The target is a ferrous iron transporter FeoA-like domain-containing protein.

Target sequence: MGLNAPKSMLGSRNQEPGGELRLGDIPLSQTVELVRIDLPTERAEPLLERGVLPGCRICPVRSSPTGDPIVSVDGSLLALRRETADCLCVRLLSDVS

Starting minibinder sequence: PDVYPVPAASPKQLDFLDLLIEVFGDLEEAVQINNRFIRFLRKGKHDKGKKSVRDALKKKGLEDKIDEVMAKADEVIAEMQ

A model of the two together, with the target as the first chain:
């Protein structure tokens, strides 16, 4: 139940309860669900066109030496800049739901 | 751009991309070079694909990396046949 908040974020900050996860922080091989794209419409459209939609499943498969992830979405691989991956709000898949 | 499609990636193809990222030191440039290479391979134009990678290395003054990168490129070509 406490896996969504890094230790540094448990301080006195007024953070959203339940922890907001960003794709850039997700370990390799961990499939997650996209919740929201925090990018302007013009920047979000190329992602939408490639199947990166709220509700889709995304799995980081590689991390470049510069920290930019390559992710799997619907059987396709997409390379993302780290800053872009950090604008993709995700949640862990629930095994009990 | 925020997103670059990467061709379907066997382990050899991902190893090649990782080498390009390491050699060029830049994700965008490496992915662009990789994707151009794979595009030529899918058209059966292996020589043009290799030339496109070699030319990119020369343009960056990375001639000392050509042999290593071309050896990896040959592994990808062999796998895709």
């Amino acid at each position: 139940m406490g896996l969504n908040a890094p230790k540094s974020m448990l301080g006195s900050r007024n953070q959203e309860p339940g922890g907001e996860l960003r794709l850039g922080d997700i370990p390799l091989s961990q499939t997650v669900e996209l919740v929201r794209i925090d990018l302007p419409t013009e920047r979000a459209e190329p992602l939408l066109e490639r199947g990166v939609l709220p509700g889709c499943r995304i799995c980081p498969v590689r991390s470049s030496p510069t920290g930019d992830p390559i992710v799997s979405v619907d059987g396709s691989l997409l390379a993302l800049r780290r800053e872009t991956a950090d604008c993709l709000c995700v949640r862990l898949l629930s095994d009990v739901s | 751009p925020d997103v670059y499609p990467v061709p379907a990636a066997s382990p050899k193809q991902l190893d090649f991309l990782d080498l390009l990222i390491e050699v060029f030191g830049d994700l965008e440039e490496a992915v662009q070079i990789n994707n151009r290479f794979i595009r030529f391979l899918r058209k059966g134009k292996h020589d043009k694909g290799k030339k496109s990678v070699r030319d990119a290395l020369k343009k960056k003054g990375l001639e000392d990396k050509i042999d290593e990168v071309m050896a990896k490129a040959d592994e990808v070509i062999a796998e895709m046949q």

Nothing here is measured; every structure and outcome is a prediction.

Trial 1. D15, in the binder's first helix, forms a salt bridge with target R62. Is the D15P variant predicted to bind worse than the starting design?

Result: No, about equally. Proline rests against R62 without the salt bridge, and binder L27 picks up a contact with target R81. This charge pair appears dispensable here. The starting design is kept.

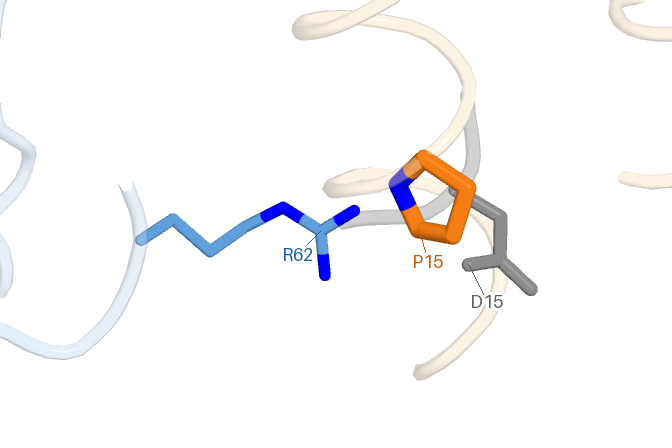
D15P beside target R62, with the old side chain gray, the new one orange and target residues blue. Dashes in these pictures mark polar contacts in a single prediction; the discussion ignores those that don't recur across predictions.

Trial 2. Binder L17, in the first helix, lies against target I70, while loop residue G25 grazes target T66. Does L17M+G25Q retain, exceed or fall short of the starting design's predicted binding?

Result: It falls short and is dropped. The variant has no reliable placement on the target. Methionine may fit I70 less well, or the loop may need glycine's flexibility.

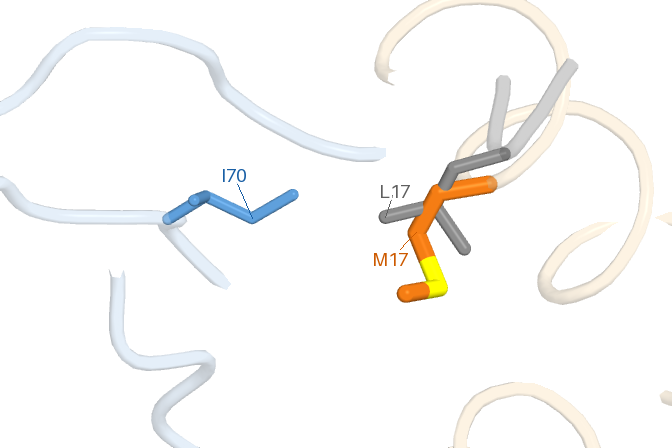
The L17M swap next to target I70.

Trial 3. P5, in the binder's strand, leans on target R50. For predicted binding, is P5E an upgrade or a downgrade?

Result: An upgrade, and P5E becomes the best design so far. Glutamate keeps the packing against R50 and adds a salt bridge to it, the likely source of the gain. Binder L27 also reaches target R81, though that contact came without a net benefit in trial 1.

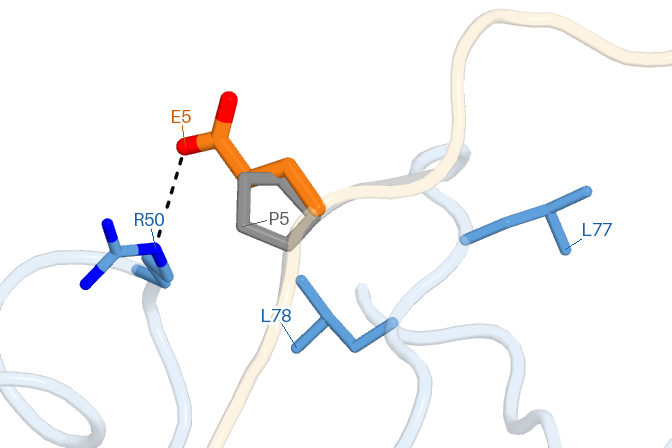
P5E with target R50, L77 and L78.

Trial 4. In the binder's second helix, L27 touches target D68 and R81, and E28 forms a salt bridge with R81. Is L27K+E28I expected to bind worse than the best design so far?

Result: Yes, far worse, and no bound arrangement can be trusted. Putting a charge at a packing position while removing the neighboring acid probably mismatches this patch, though either swap could dominate.

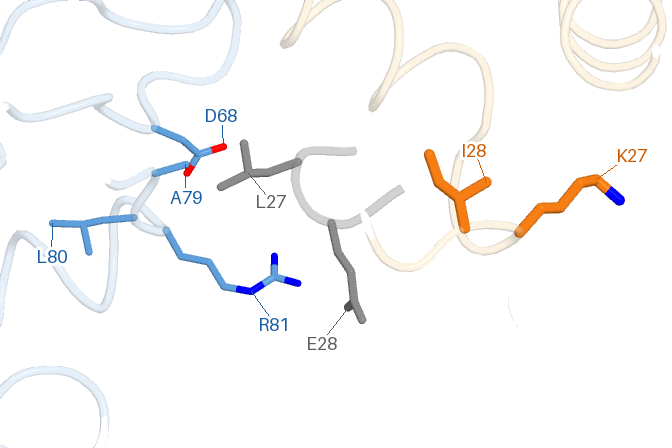
L27K+E28I overlaid on the earlier design's pose, with target D68, A79, L80 and R81.

Trial 5. E28Q alone replaces the binder acid that pairs with target R81 by an amide of similar size. Does its predicted binding match, exceed or fall short of the best design so far?

Result: It falls short, so E28 stays. Q28 hydrogen-bonds to R81, and binder L27 gains contact with target A79. The neutral hydrogen bond seems a poor substitute for the charge pair.

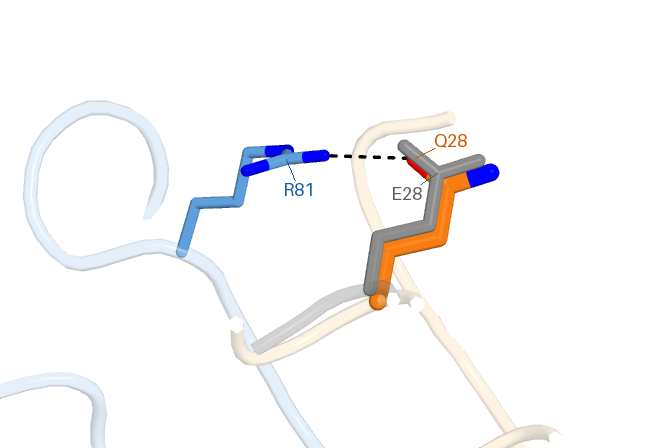
E28Q beside target R81.

Trial 6. The backbone of binder P1 hydrogen-bonds to target R81. Binder Y4, in the strand, also bonds to R81 and pairs backbones with target A79, which V31 of the binder's second helix just brushes. Is P1R+Y4H+V31S a predicted upgrade or downgrade?

Result: A large downgrade, with no dependable pose. An arginine close to target R81 may be repelled, but its effect cannot be separated from the other swaps.

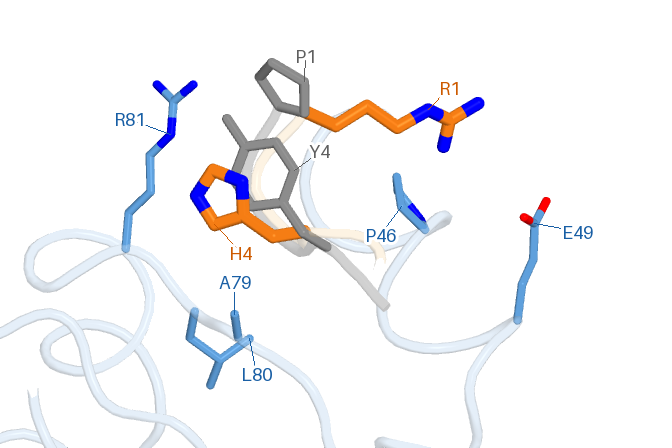
Y4H and P1R with target P46, E49, A79, L80 and R81.

Trial 7. Binder loop residue A9 lightly touches target L77, binder L17 sits against target I70, and binder E28 pairs with target R81. Is A9I+L17V+E28D predicted to bind worse than the best design so far?

Result: Yes, much worse, and its position on the target is uncertain. Valine and aspartate preserve the chemistry but shorten the reach, so they may miss their partners; isoleucine could also crowd the loop.

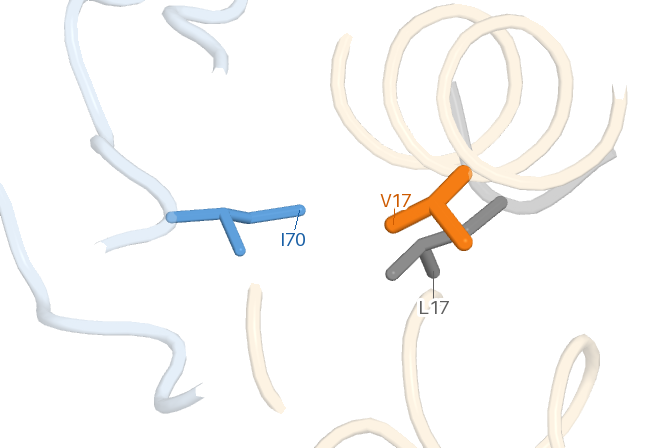
L17V next to target I70.

Trial 8. L20, in the binder's first helix, makes no lasting contact with the target. Does L20N retain, exceed or fall short of the computed binding of the best design so far?

Result: It retains it, and the swap is not carried forward. Asparagine has no steady target partner either, which probably explains the tolerance.

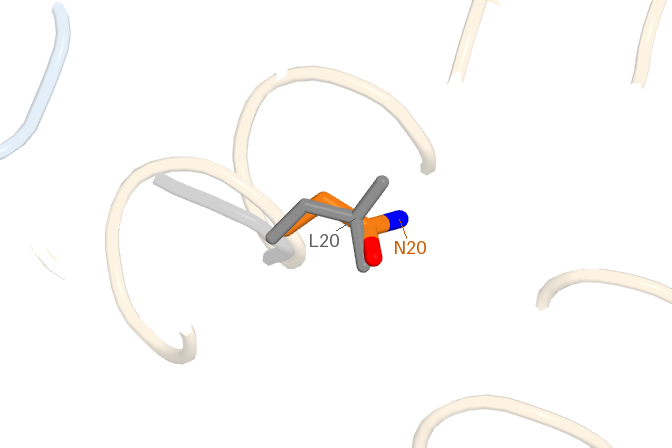
L20N, with no target residue near enough to draw.

Trial 9. Binder Y4 pairs backbones with target A79 and hydrogen-bonds to target R81. P11, in the binder's first helix, has a backbone hydrogen bond to target R62. For modelled binding, is Y4M+P11D an upgrade or a downgrade?

Result: An upgrade, and both swaps join P5E in the best design so far. M4 keeps the backbone pairing but loses the bond to R81. D11 keeps its backbone bond and adds a salt bridge with R62. That charge pair plausibly helps, although this trial alone cannot divide the credit.

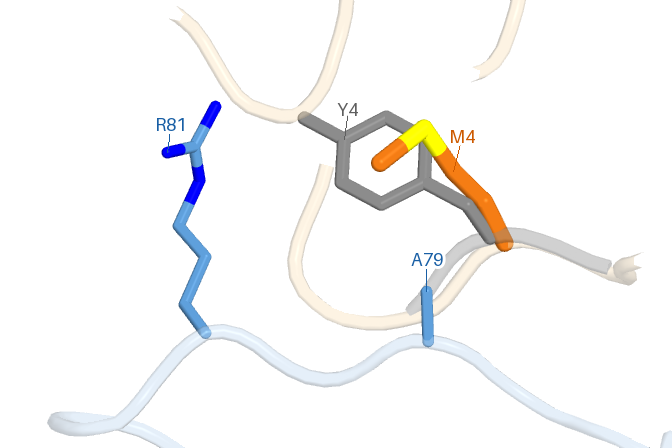
Y4M with target A79 and R81.

Trial 10. V3, in the binder's strand, nestles among target P46, L47, R50, L78 and L80, while binder L27 meets target D68 and R81. Is V3T+L27F expected to bind worse than the best design so far?

Result: Yes, far worse, with no convincing docked structure. Threonine resembles valine in shape but brings a hydroxyl into a largely nonpolar pocket, which is probably costly. The bulkier phenylalanine may also fit poorly.

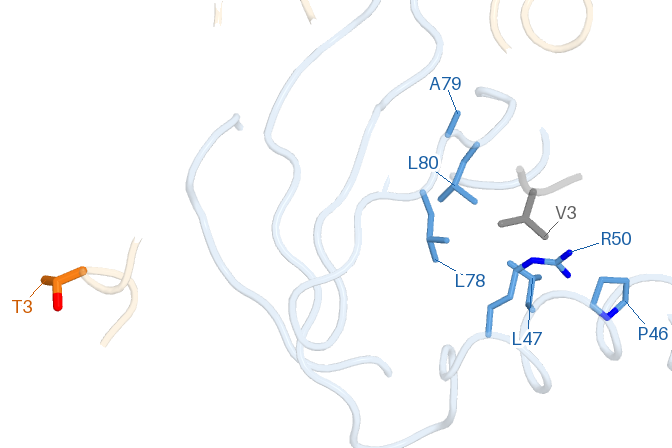
V3T overlaid on the earlier design's pose, among target P46, L47, R50, L78, A79 and L80.

Trial 11. Along the binder's first helix, L14 rests on target R62, D18 forms a salt bridge with it, and both D18 and E22 touch target P65. Does L14V+D18N+E22R match, exceed or fall short of the best design so far in predicted binding?

Result: It falls far short. V14 and R22 keep those packing partners, and binder D2 gains a backbone bond with target R81, but N18 only skims target R62 through P65 and I70. Removing two acids and adding a base near R62 may weaken the electrostatic attraction.

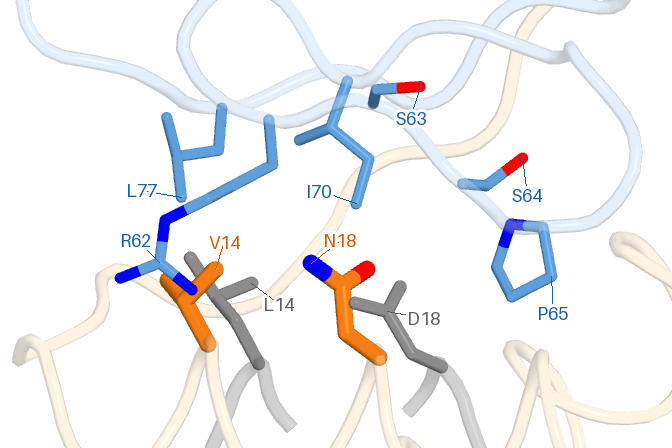
D18N and L14V with target R62, S63, S64, P65, I70 and L77.

Trial 12. Binder P1 has a backbone hydrogen bond to target R81, and binder A9 grazes target L77. Is P1Q+A9S a predicted upgrade or downgrade?

Result: A downgrade. Q1 keeps the bond, while S9 has no steady target contact. Binder D18 shifts its packing from target P65 to R62, binder D11 loses its salt bridge with R62, and binder I21 leaves target T66. These distant changes suggest that the first helix settles less favorably.

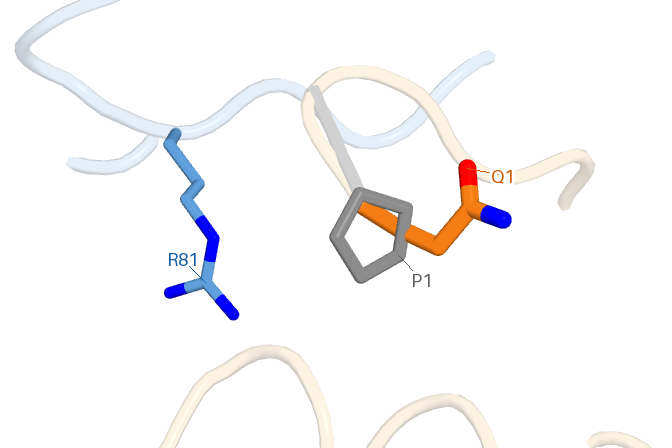
P1Q beside target R81.

Trial 13. Binder M4 pairs backbones with target A79, and binder D11 holds target R62 by a backbone bond and a salt bridge. K58, in the binder's third helix, has no steady target contact. Is M4Y+D11P+K58I predicted to bind worse than the best design so far?

Result: Yes, far worse. Y4 regains its bond to target R81 and binder L27 reaches A79, but P11 hardly meets R62 and binder I21 loses target T66. Undoing trial 9 likely explains part of the loss, and K58I may contribute indirectly.

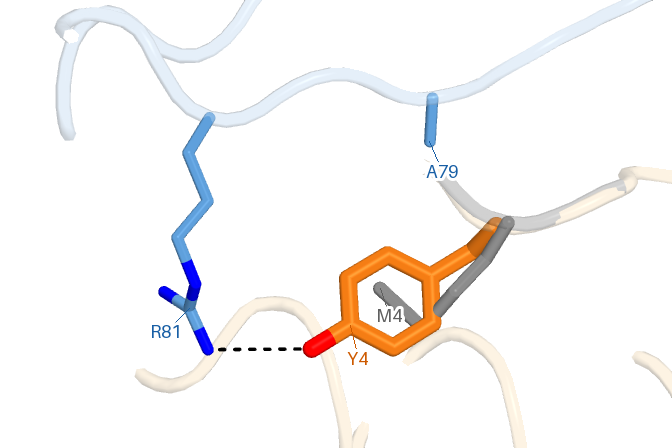
M4Y with target A79 and R81.

Trial 14. Now M4Y is made alone, at the strand position paired with target A79, leaving binder D11 in place. Does it retain, exceed or fall short of the predicted binding of the best design so far?

Result: It falls short, so M4 is kept. Tyrosine preserves the backbone pairing and adds a hydrogen bond to target R81, so the contacts do not explain why methionine is favored in this setting.

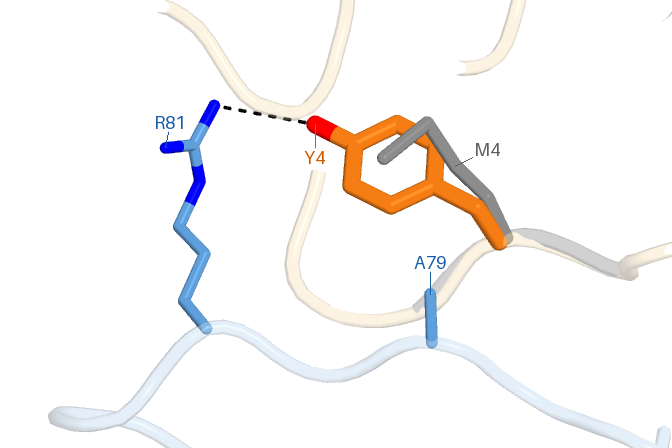
The lone M4Y swap beside target A79 and R81.

Trial 15. Binder E5 forms a salt bridge with target R50. Binder L14 lies against target R62, and binder D15 pairs with that arginine's charge. For computed binding, is E5K+L14I+D15A an upgrade or a downgrade?

Result: A large downgrade, with no reliable bound pose. Lysine facing R50 is a likely cause, since an acid helps there in trial 3 and losing the D15 salt bridge is tolerated in trial 1. Still, none of these swaps is tested alone.

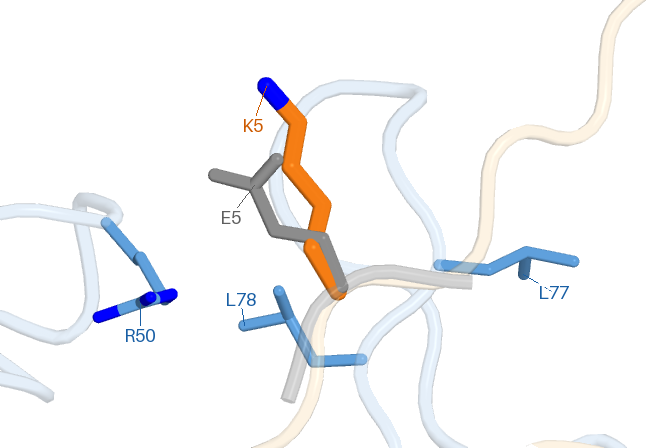
E5K with target R50, L77 and L78.

Trial 16. D2, in the binder's opening loop, forms a salt bridge with target R43 and both touches and hydrogen-bonds to target T84. Binder L17 now only brushes target I70. Is D2S+L17M expected to bind worse than the best design so far?

Result: Yes, much worse, and its placement is unresolved. Serine cannot supply the charge that pairs with R43. However, L17M also appears in the setback of trial 2 and may share the blame.

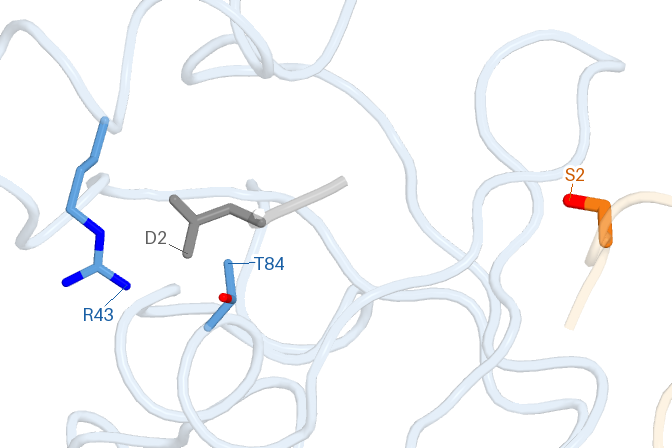
D2S overlaid on the earlier design's pose, with target R43 and T84.

Trial 17. Binder M4 pairs backbones with target A79. Just past the strand, binder V6 pairs backbones with target L77 and sits against L77 and A79, while binder A9 skims L77. Does M4L+V6W+A9V match, exceed or fall short of the best design so far in modelled binding?

Result: It falls far short, with no trustworthy pose. Tryptophan may be too large for valine's place and disrupt the backbone pairing, though the other swaps could matter too.

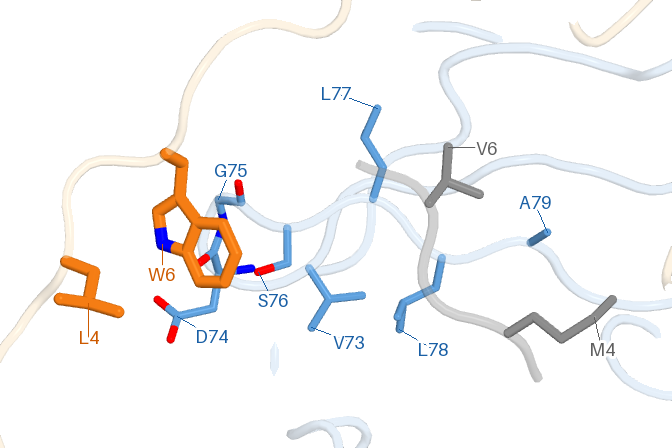
V6W and M4L overlaid on the earlier design's pose, with target V73 through A79.

Trial 18. Binder M4 pairs backbones with target A79, binder D18 forms a salt bridge with target R62, and binder D18 and E22 both touch target P65. For predicted binding, is M4Y+D18I+E22A an upgrade or a downgrade?

Result: A large upgrade, and all three swaps are kept. I18 lies against target R62 and I70, A22 still touches P65, and Y4 keeps the backbone pairing while bonding to target R81. Binder L14 also reaches I70. Meanwhile, binder I21 loses target P65 and T66, and binder E28 loses its salt bridge with R81.

Because M4Y alone is unfavorable in trial 14, the gain probably comes from D18I, E22A or both. With binder D11 and D15 already pairing with R62, nonpolar packing on that arginine's stem and on I70 may be worth more than another acid.

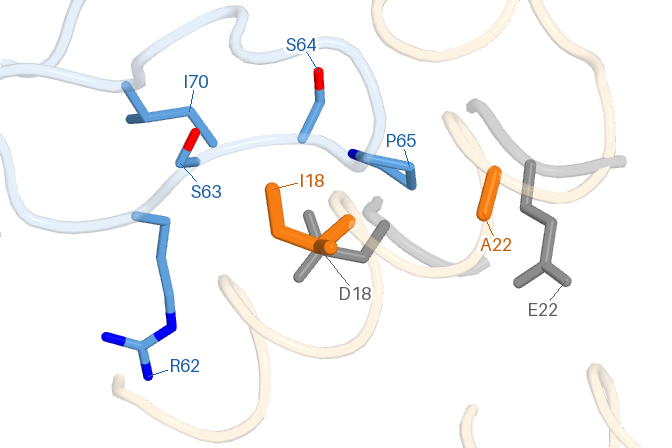
D18I and E22A with target R62, S63, S64, P65 and I70.

The best design overall is that of trial 18. It differs from the start by P5E+P11D+D18I+E22A and is predicted to bind far better, with a confidently modelled interface.

Final sequence: PDVYEVPAASDKQLDFLILLIAVFGDLEEAVQINNRFIRFLRKGKHDKGKKSVRDALKKKGLEDKIDEVMAKADEVIAEMQ

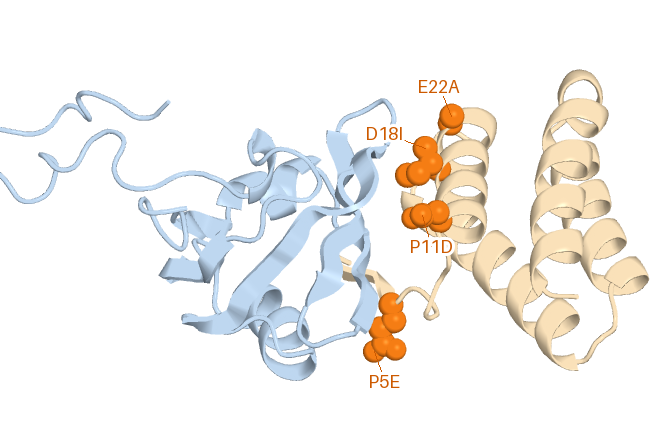
The whole final complex, with the target pale blue, the binder pale orange and side chains that differ from the start as orange spheres.

The predictions favor a binder that pairs its backbone with target A79 and L77 through positions 4 and 6. Compact nonpolar side chains suit this stretch, with binder V3 in the pocket around target L47, L78 and L80, and binder V6 against L77 and A79. Position 4 accepts tyrosine or methionine, with methionine ahead in the only direct comparison. Acids at binder positions 2 and 5 meet target R43 and R50, and the evidence is clearest for E5.

On the binder's first helix, the favored arrangement places acids at 11 and 15 near target R62, although the one at 15 appears replaceable. Nonpolar L14, L17 and I18 gather on target I70, while binder I21 and A22 cover target S64 and P65. On the second helix, L27 fits against target D68, L80 and R81. Glutamate is preferred to glutamine at binder position 28, though its salt bridge is absent from the final model.

The predictions argue against positive charges near the target's arginines, polar side chains at binder positions 3 and 27, and bulky rings at 6 and 27. Each of these warnings rests on swaps made in combination, so the individual causes remain inferences.